Swaps in a minibinder against a YlxR domain-containing protein

The target is a YlxR domain-containing protein from Alphaproteobacteria bacterium.

Target sequence: MTKELETRKCVISGEVLNKENLLRFVTLRDGTMLPDFNKKIDGRGFYVSNSKKLLQSLVEKHPFNKILHKKVEYAPNMPEIVEGILTKKGLDALNLARKAGDLVLGFEKVKELIIKGRAAFVIEATDAGADGRQKIAELSADLEKFTLYDTETLSTAFDRENTVYLAVKKGKMSDMVRLALKRYQTFLDI

Starting binder: FFTKLLKRAYEEFKKAKNKKERRASFKEAKFIINLAPDYYGGGSEDAKEIKKMAKEILKKMKEAQ

The two are predicted to dock like this:
């Protein structure tokens, strides 16, 4: 049995993509365009490719009136609004994993988890030191690694100083966390 | 932006001519209220103002239902 991926068409490019590579928006009754990533507004939404660069280009061109056949209003900082939501969703997913006991924090605990073969993937701060990056790269050559947040952001999110390395354990939480982090990674085009 | 948007949703709720329009305006107001924390984060002055206004507007909308 072939498992089909769920796809939608980007209204800007016309490209058909997996939904994980798209951002859902809705228009409110007054014409205001807002992100609706959790599908809280039933009825017709529309999809745009999950790309910061694309959204930034749309601020200048504002193509939605033509495409949606109505007057559309959106915040001038729409790309920053979307980035903020994706940033928070990634950190929230990591915190849920922590509460479930599926997150380890700190270089030595991450190293131990990798060596035991129990890490699903690793999170490394964007400002991690060269020595730590080299050591993790050697240990985790076969592991997925996300480099999305700086040390200050991670430390604040987990209320723990110098949070540079984390890992998510193999298990039930890892798929949910990976999806949130990949969505933000794809948005940033890295 | 969210302050302006929330005020407009509340005015639409107050102007609603029938139950269908009132429910639609209420649903949109709740959507806006729930979205704003994702944008501003918990500690900014904008987030505090929106949270305060959201509590008052939701209270008034629930009392009117």
């Amino acid at each position: 049995m072939t498992k089909e991926l769920e796809t939608r068409k980007c209204v800007i490019s016309g490209e058909v993509l997996n939904k994980e590579n798209l951002l859902r928006f809705v228009t409110l009754r007054d014409g205001t365009m807002l992100p609706d990533f959790n599908k809280k507004i039933d009825g017709r939404g529309f999809y745009v490719s999950n790309s910061k660069k694309l959204l930034q280009s749309l601020v200048e061109k504002h193509p939605f009136n033509k495409i949606l056949h109505k007057k559309v209003e959106y915040a001038p900082n729409m790309p920053e609004i979307v980035e903020g939501i994706l940033t928070k969703k990634g950190l929230d997913a990591l915190n849920l994993a922590r509460k479930a006991g599926d997150l380890v924090l700190g270089f030595e605990k991450v190293k131990e988890l990798i060596i035991k073969g129990r890490a699903a993937f690793v999170i490394e701060a964007t400002d991690a030191g060269a020595d730590g990056r080299q050591k993790i790269a050697e240990l985790s050559a076969d592991l997925e690694k996300f480099t999305l947040y700086d040390t200050e952001t991670l430390s604040t999110a987990f209320d723990r100083e110098n949070t540079v390395y984390l890992a998510v354990k193999k298990g039930k939480m890892s798929d949910m966390v990976r999806l949130a982090l990949k969505r933000y990674q794809t948005f940033l085009d890295i | 932006f969210f302050t302006k948007l929330l005020k407009r949703a509340y005015e639409e709720f107050k102007k609603a001519k029938n139950k269908k329009e009132r429910r639609a305006s209420f649903k949109e107001a709740k959507f806006i209220i729930n979205l704003a924390p994702d944008y501003y984060g918990g500690g900014s002055e904008d987030a505090k103002e929106i949270k305060k206004m959201a509590k008052e507007i939701l209270k008034k909308m629930k009392e009117a239902q």

All structures here are predicted, and every effect on binding is computed from them rather than measured.

Round 1. The binder takes E12D+E28A+Y39R. E12 in helix 1 and E28 in helix 2 both form salt bridges with target loop residue R29, E28 also hydrogen-bonds to its backbone, and Y39 in helix 2 rests on target I81. The set is predicted to impair binding. No reliable placement emerges, so new contacts are unknown. Shortening one acid and removing another may leave target R29 poorly paired.

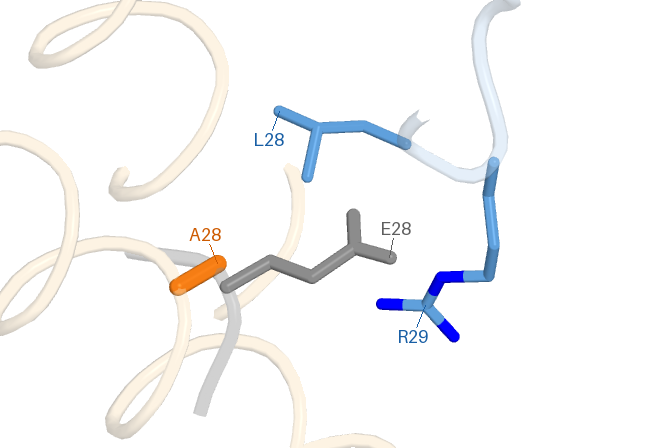
E28A beside target L28 and R29, with the old side chain gray, the new one orange and target residues blue. The close-ups each come from a single predicted structure, whose polar contacts are dashed; the description keeps to bonds found in a majority of the models.

Round 2. Next comes A24D+E28R+F31Y+L35Y, all in helix 2. A24 and E28 meet target R29, F31 nestles among target V26, L28, L34, D36, K40 and I41, and L35 covers target L34 and P35. This is a poorer predicted binder, and its position is uncertain. Arginine at 28 could repel target R29, and the tyrosines could crowd a largely nonpolar surface.

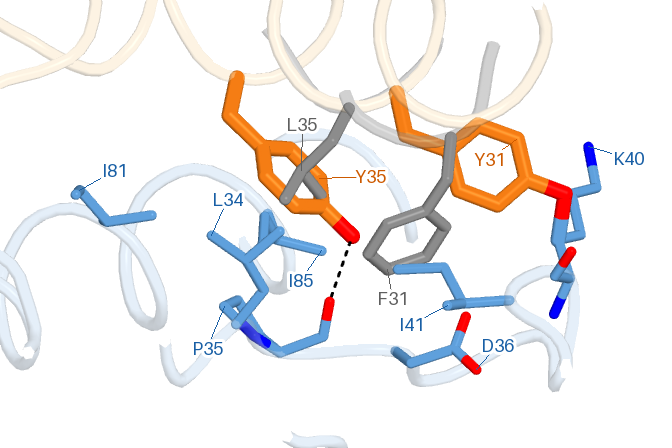
F31Y+L35Y with target L34, P35, D36, K40 and I41.

Round 3. A24D+F31R+Y39F changes binder residues that touch target R29, the patch around target V26 and I41, and target I81, respectively. Predicted binding is about unchanged, and the baseline stays. The binder shifts: D24 only grazes target R29, R31 keeps just target I41, and F39 spreads over target P35, I81 and I85. New contacts in the shifted position may offset those lost with F31.

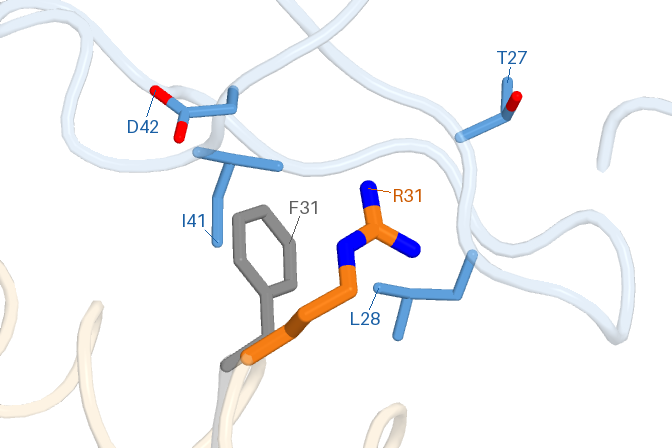
F31R with target T27, L28, I41 and D42, the old binder superimposed on the new pose.

Round 4. In D38E+A54G, binder D38 lies against I85 on a target helix, while A54 in helix 3 has no lasting contact. The predicted complex is about as stable as before, so neither swap is kept. E38 still meets target I85 and G54 stays off the target, consistent with an interface that hardly changes.

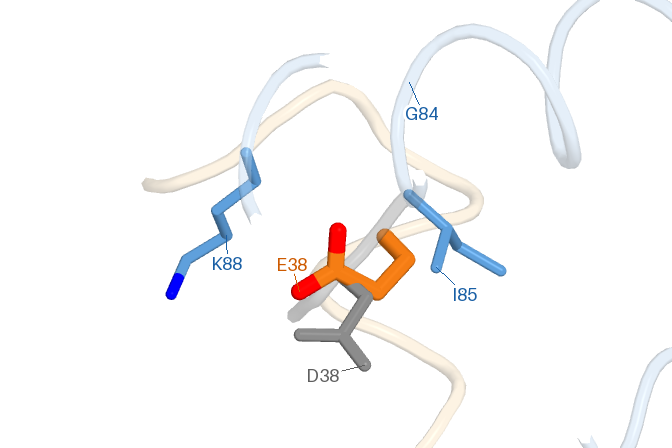
D38E near target G84, I85 and K88.

Round 5. The swaps are L5S+K20A+E28D+D38E. Binder L5 in helix 1 leans on target strand residues T32 and L34, K20 makes no regular contact, E28 pairs with target R29, and D38 touches target I85. Together they are predicted to improve binding and become the baseline. S5 hydrogen-bonds to target D30 and T32. D28 keeps the bond to the target R29 backbone without the salt bridge, E38 makes only glancing contacts, and binder F1 and F2 reach target I81. A small hydroxyl may suit this polar edge, though no swap can take the credit alone.

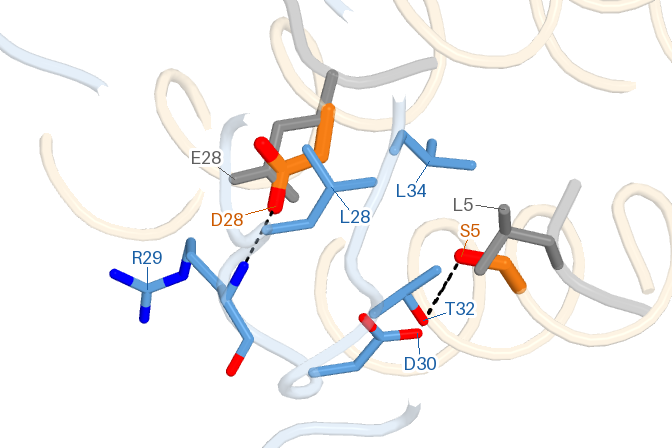
E28D+L5S with target L28, R29, D30, T32 and L34.

Round 6. R8K+D28S+F31M alters both contacting helices. Binder R8 forms salt bridges with target D30 and E73 and a hydrogen bond to target T32, D28 holds the target R29 backbone, and F31 covers the patch around target V26. The combination is predicted to destabilize the complex greatly. K8 keeps only target D30, S28 only target L28, and M31 misses target L34, D36 and K40. Binder S5 loses its hydrogen bonds too, so the cost probably reflects several losses together.

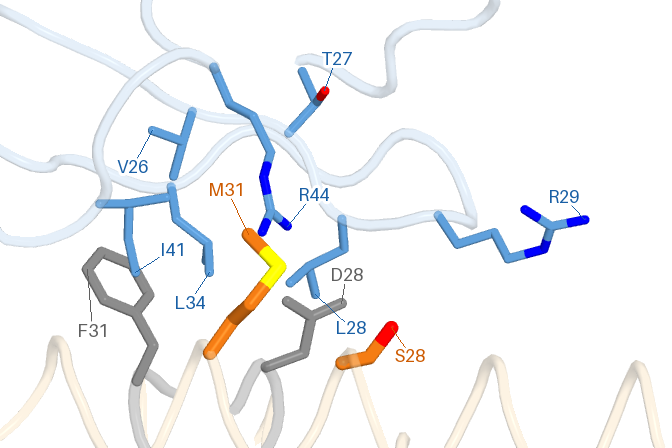
F31M+D28S with target V26, L28, R29, L34 and I41.

Round 7. F2G+S5L replaces binder F2, which touches target I81, and S5, which bonds to target D30 and T32. The result is a much poorer predicted binder. G2 has no stable contact, L5 returns to target T32 and L34 without hydrogen bonds, and binder R8 loses its bond to target T32. Glycine may also loosen the start of helix 1, so the value of serine at 5 remains unsettled.

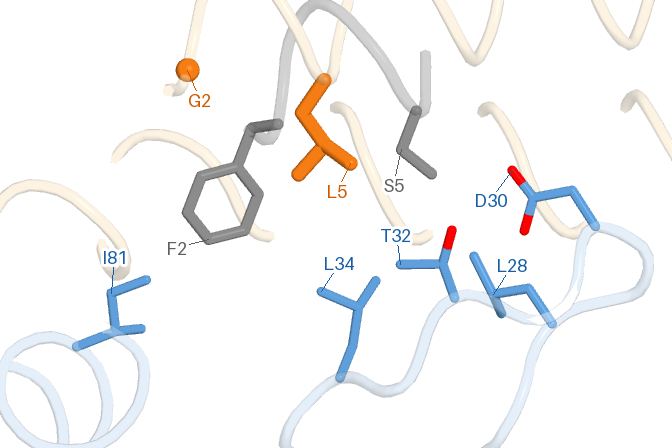
S5L+F2G with target D30, T32, L34 and I81.

Round 8. K27L+Y39L puts leucines in helix 2, where K27 lies along target I41 and Y39 against target E80 and I81. Predicted binding holds roughly level, and the baseline stands. L27 leaves the target, while L39 meets target L34 and I81. Binder F1 loses contacts as F2 gains others. Leucine appears able to supply nonpolar contact at 39, and the K27 contact seems dispensable here.

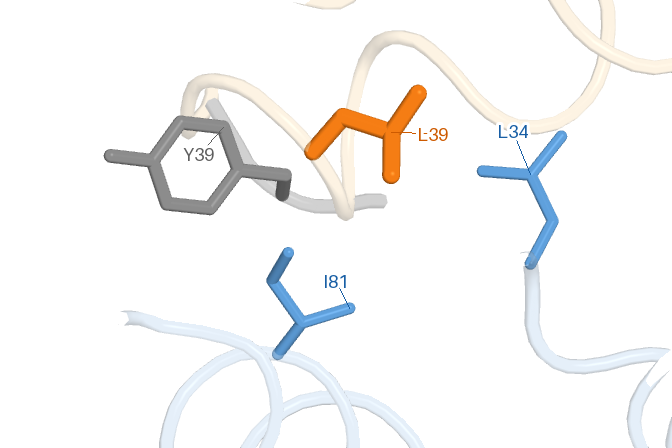
Y39L with target L34 and I81, the old binder overlaid on the new pose.

Round 9. With R8Y+D28V, the binder exchanges the arginine paired with target D30 and E73 and the aspartate bonded to the target R29 backbone. The pair is predicted to impair binding severely. Y8 rests on target R29 and D30, and V28 on target L28 and I41. Neither side chain is charged and valine cannot hydrogen-bond, so packing seems a poor substitute for polar pairing at this loop.

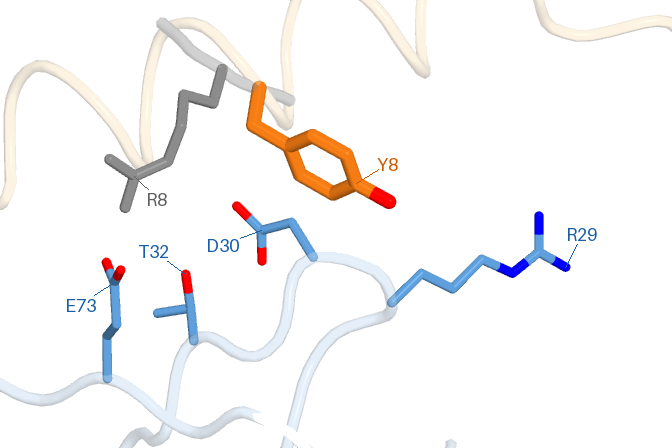
R8Y with target R29, D30, T32 and E73.

Round 10. The binder receives F1M+R8K+P37R. Its N-terminal F1 touches target T32, L34, E73, A75 and I81, R8 pairs with target D30 and E73, and P37 in helix 2 brushes target K88. The set is predicted to stabilize the complex and is carried forward. M1 retains target L34, A75 and I81, K8 lies against target D30, and R37 has no regular partner. Binder S5 loses its hydrogen bonds, but E12 gains contact with target D30 and E21 a salt bridge to target R29. That closer fit around the loop may help, as may removing a proline from the helix.

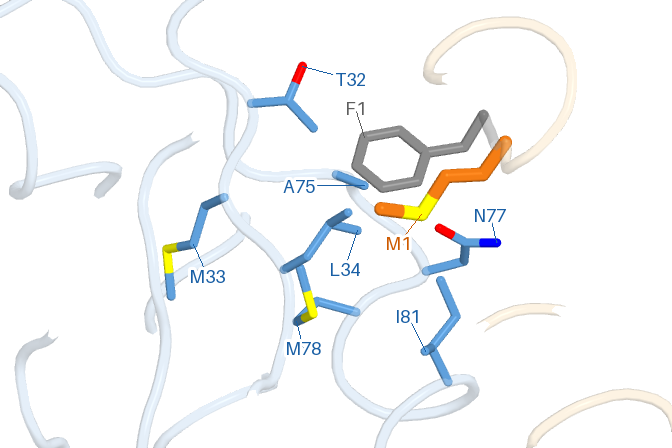
F1M with target T32, L34, A75 and I81.

Round 11. K8R+A16S+S25L+Y40F follows. Binder K8 touches target D30, loop residue A16 is off the interface, S25 hydrogen-bonds to target R29, and Y40 skims target K88. The variant is a poorer predicted binder. R8 recovers its salt bridges to target D30 and E73, but L25 can only lean on target R29, while S16 and F40 have no lasting contacts. Binder E12 stops touching target D30, and E21 stops packing against target R29. A looser hold on that loop may outweigh the restored bridges.

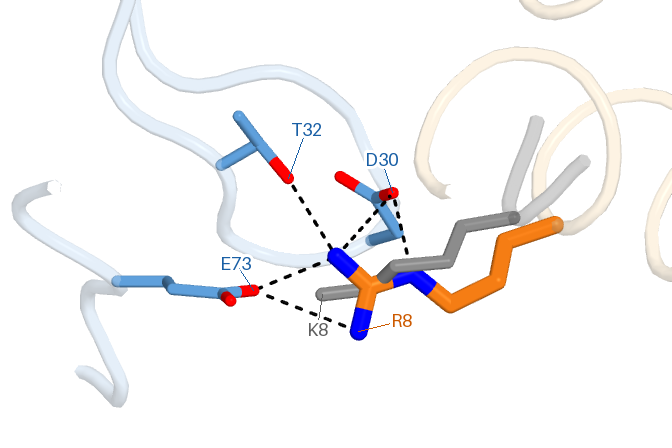
K8R with target D30, T32 and E73.

Round 12. D28E+Y39E acts on binder D28, which now bonds to the target R29 backbone and forms a salt bridge with target R44, and Y39, which covers target I81, G84 and I85. These swaps are predicted to destabilize the complex sharply. The binder moves, and E28 keeps the backbone bond but lacks the bridge to target R44. E39 leaves the target helix and bonds to the backbone of target F37 and N38, close to the like charge of target D36. Lost nonpolar contact and repulsion are plausible causes.

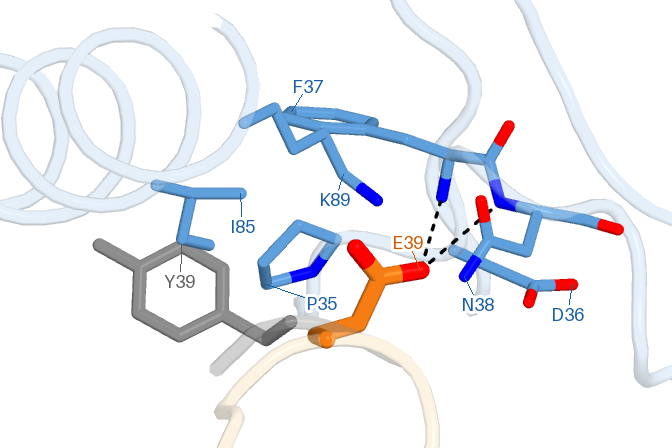
Y39E with target D36, F37, N38 and I85, the old binder superimposed on the new pose.

Round 13. In A9Y+S25T+Y39F, binder A9 in helix 1 just reaches target D30, S25 bonds to target R29, and Y39 sits on target I81, G84 and I85. The trio is predicted to impair binding heavily. T25 and F39 preserve those contacts, and Y9 adds contact with target L28 and hydrogen bonds to target D30. However, binder E21 loses target R29 and E12 loses target D30, suggesting that the large ring displaces its neighbors from the loop.

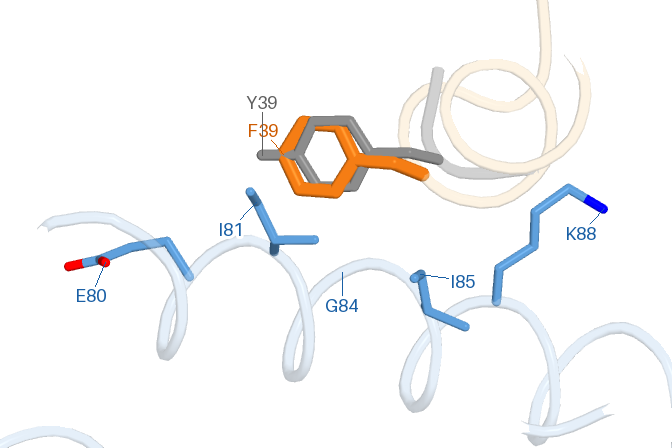
Y39F with target E80, I81, G84, I85 and K88.

Round 14. The swaps are F2M+E21L+I32Y+L35M. Binder F2 grazes target I81, E21 pairs with target R29, I32 in helix 2 meets target L28, and L35 touches target L34, P35 and I85. This is a far poorer predicted binder, with no dependable bound arrangement. Leucine cannot keep the salt bridge, and the new shapes at 32 and 35 may fit the target strands badly.

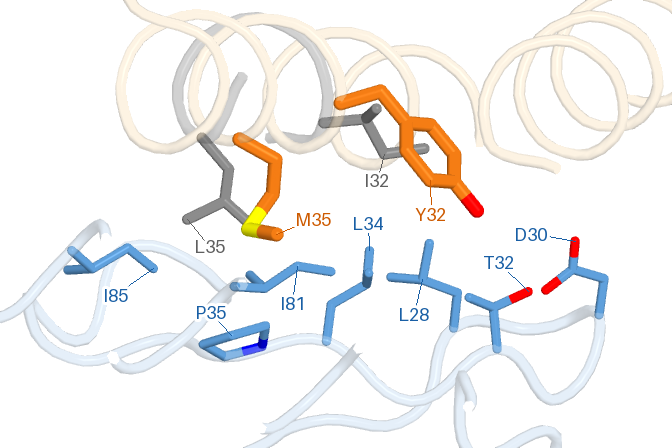
L35M+I32Y with target L28, L34, P35 and I85.

Round 15. I32A+L35R+G41K replaces binder I32 and L35, which face target L28, L34 and P35, and loop residue G41, at the fringe of target K88. The set is predicted to destabilize the complex substantially, and the binder cannot be placed with confidence. Alanine could leave a gap, while arginine would bring charge onto a nonpolar surface.

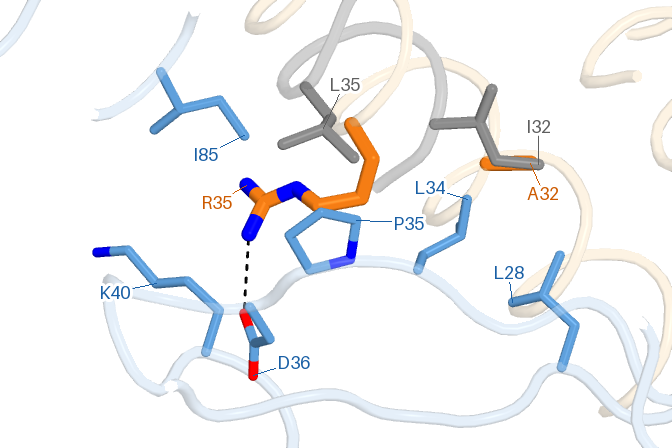
L35R+I32A with target L28, L34, P35 and I85.

Round 16. A29V+N34S changes helix 2 residues that have no persistent contact with the target. The pair is predicted to improve binding and joins the baseline. V29 stays off the target and S34 only brushes target K40, while binder L35 loses target I85 and E38 loses a salt bridge to target K89. The contacts do not explain the gain.

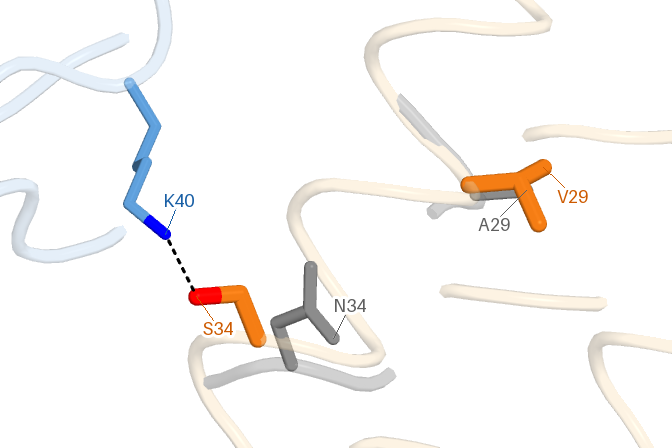
N34S+A29V with target K40.

Round 17. D28E+F31Y+I32T+L35R runs along helix 2. Binder D28 engages target R29 and R44, while F31, I32 and L35 together cover target V26, L28, L34, P35 and I41. The outcome is a much poorer predicted binder, whose location on the target is unresolved. Adding hydroxyls and a charge to the nonpolar face probably contributes.

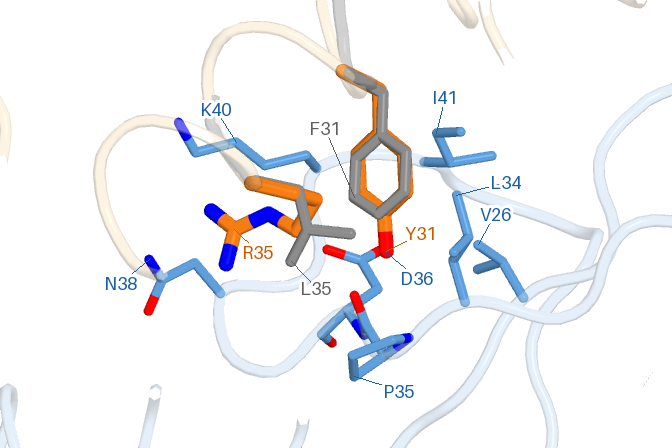
F31Y+L35R with target V26, L34, P35, D36, K40 and I41, the variant overlaid on the earlier design's pose.

The best design is the baseline from round 16, carrying F1M+L5S+R8K+K20A+E28D+A29V+N34S+P37R+D38E. It is a far better predicted binder than the start, and its interface is modelled with confidence.

Final binder: MFTKSLKKAYEEFKKAKNKAERRASFKDVKFIISLAREYYGGGSEDAKEIKKMAKEILKKMKEAQ

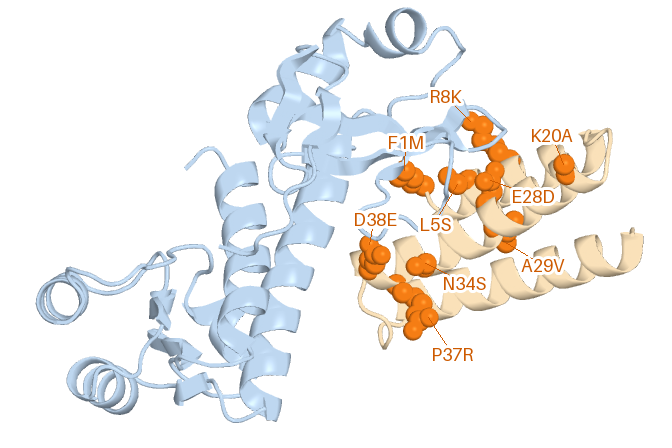
The whole final complex, with the target pale blue, the binder pale orange and side chains that differ from the start as orange spheres.

The predictions favor a nonpolar face on helix 2, with F31, I32 and L35 covering target V26, L28, L34, P35 and I41. Every variant that changes 32 or 35 is a poorer predicted binder, although neither position changes alone. Arginine at 31 is tolerated alongside other swaps and a shift in position. Binder position 39 suits a tyrosine, phenylalanine or leucine against target I81, which binder M1 also touches.

Around target R29, the predictions favor acids and small polar groups: binder E12 and E21 for salt bridges, S25 for a hydrogen bond, and D28 to reach both the R29 backbone and target R44. A positive side chain at binder position 8 complements target D30 and E73, with lysine serving in the best design.

Since swaps always come in groups, the cautions are inferences. The predictions argue against removing the acid at binder position 28, adding bulk at 9, putting charge at 35 or 39, and gaining new contacts at the expense of those around target R29 and D30.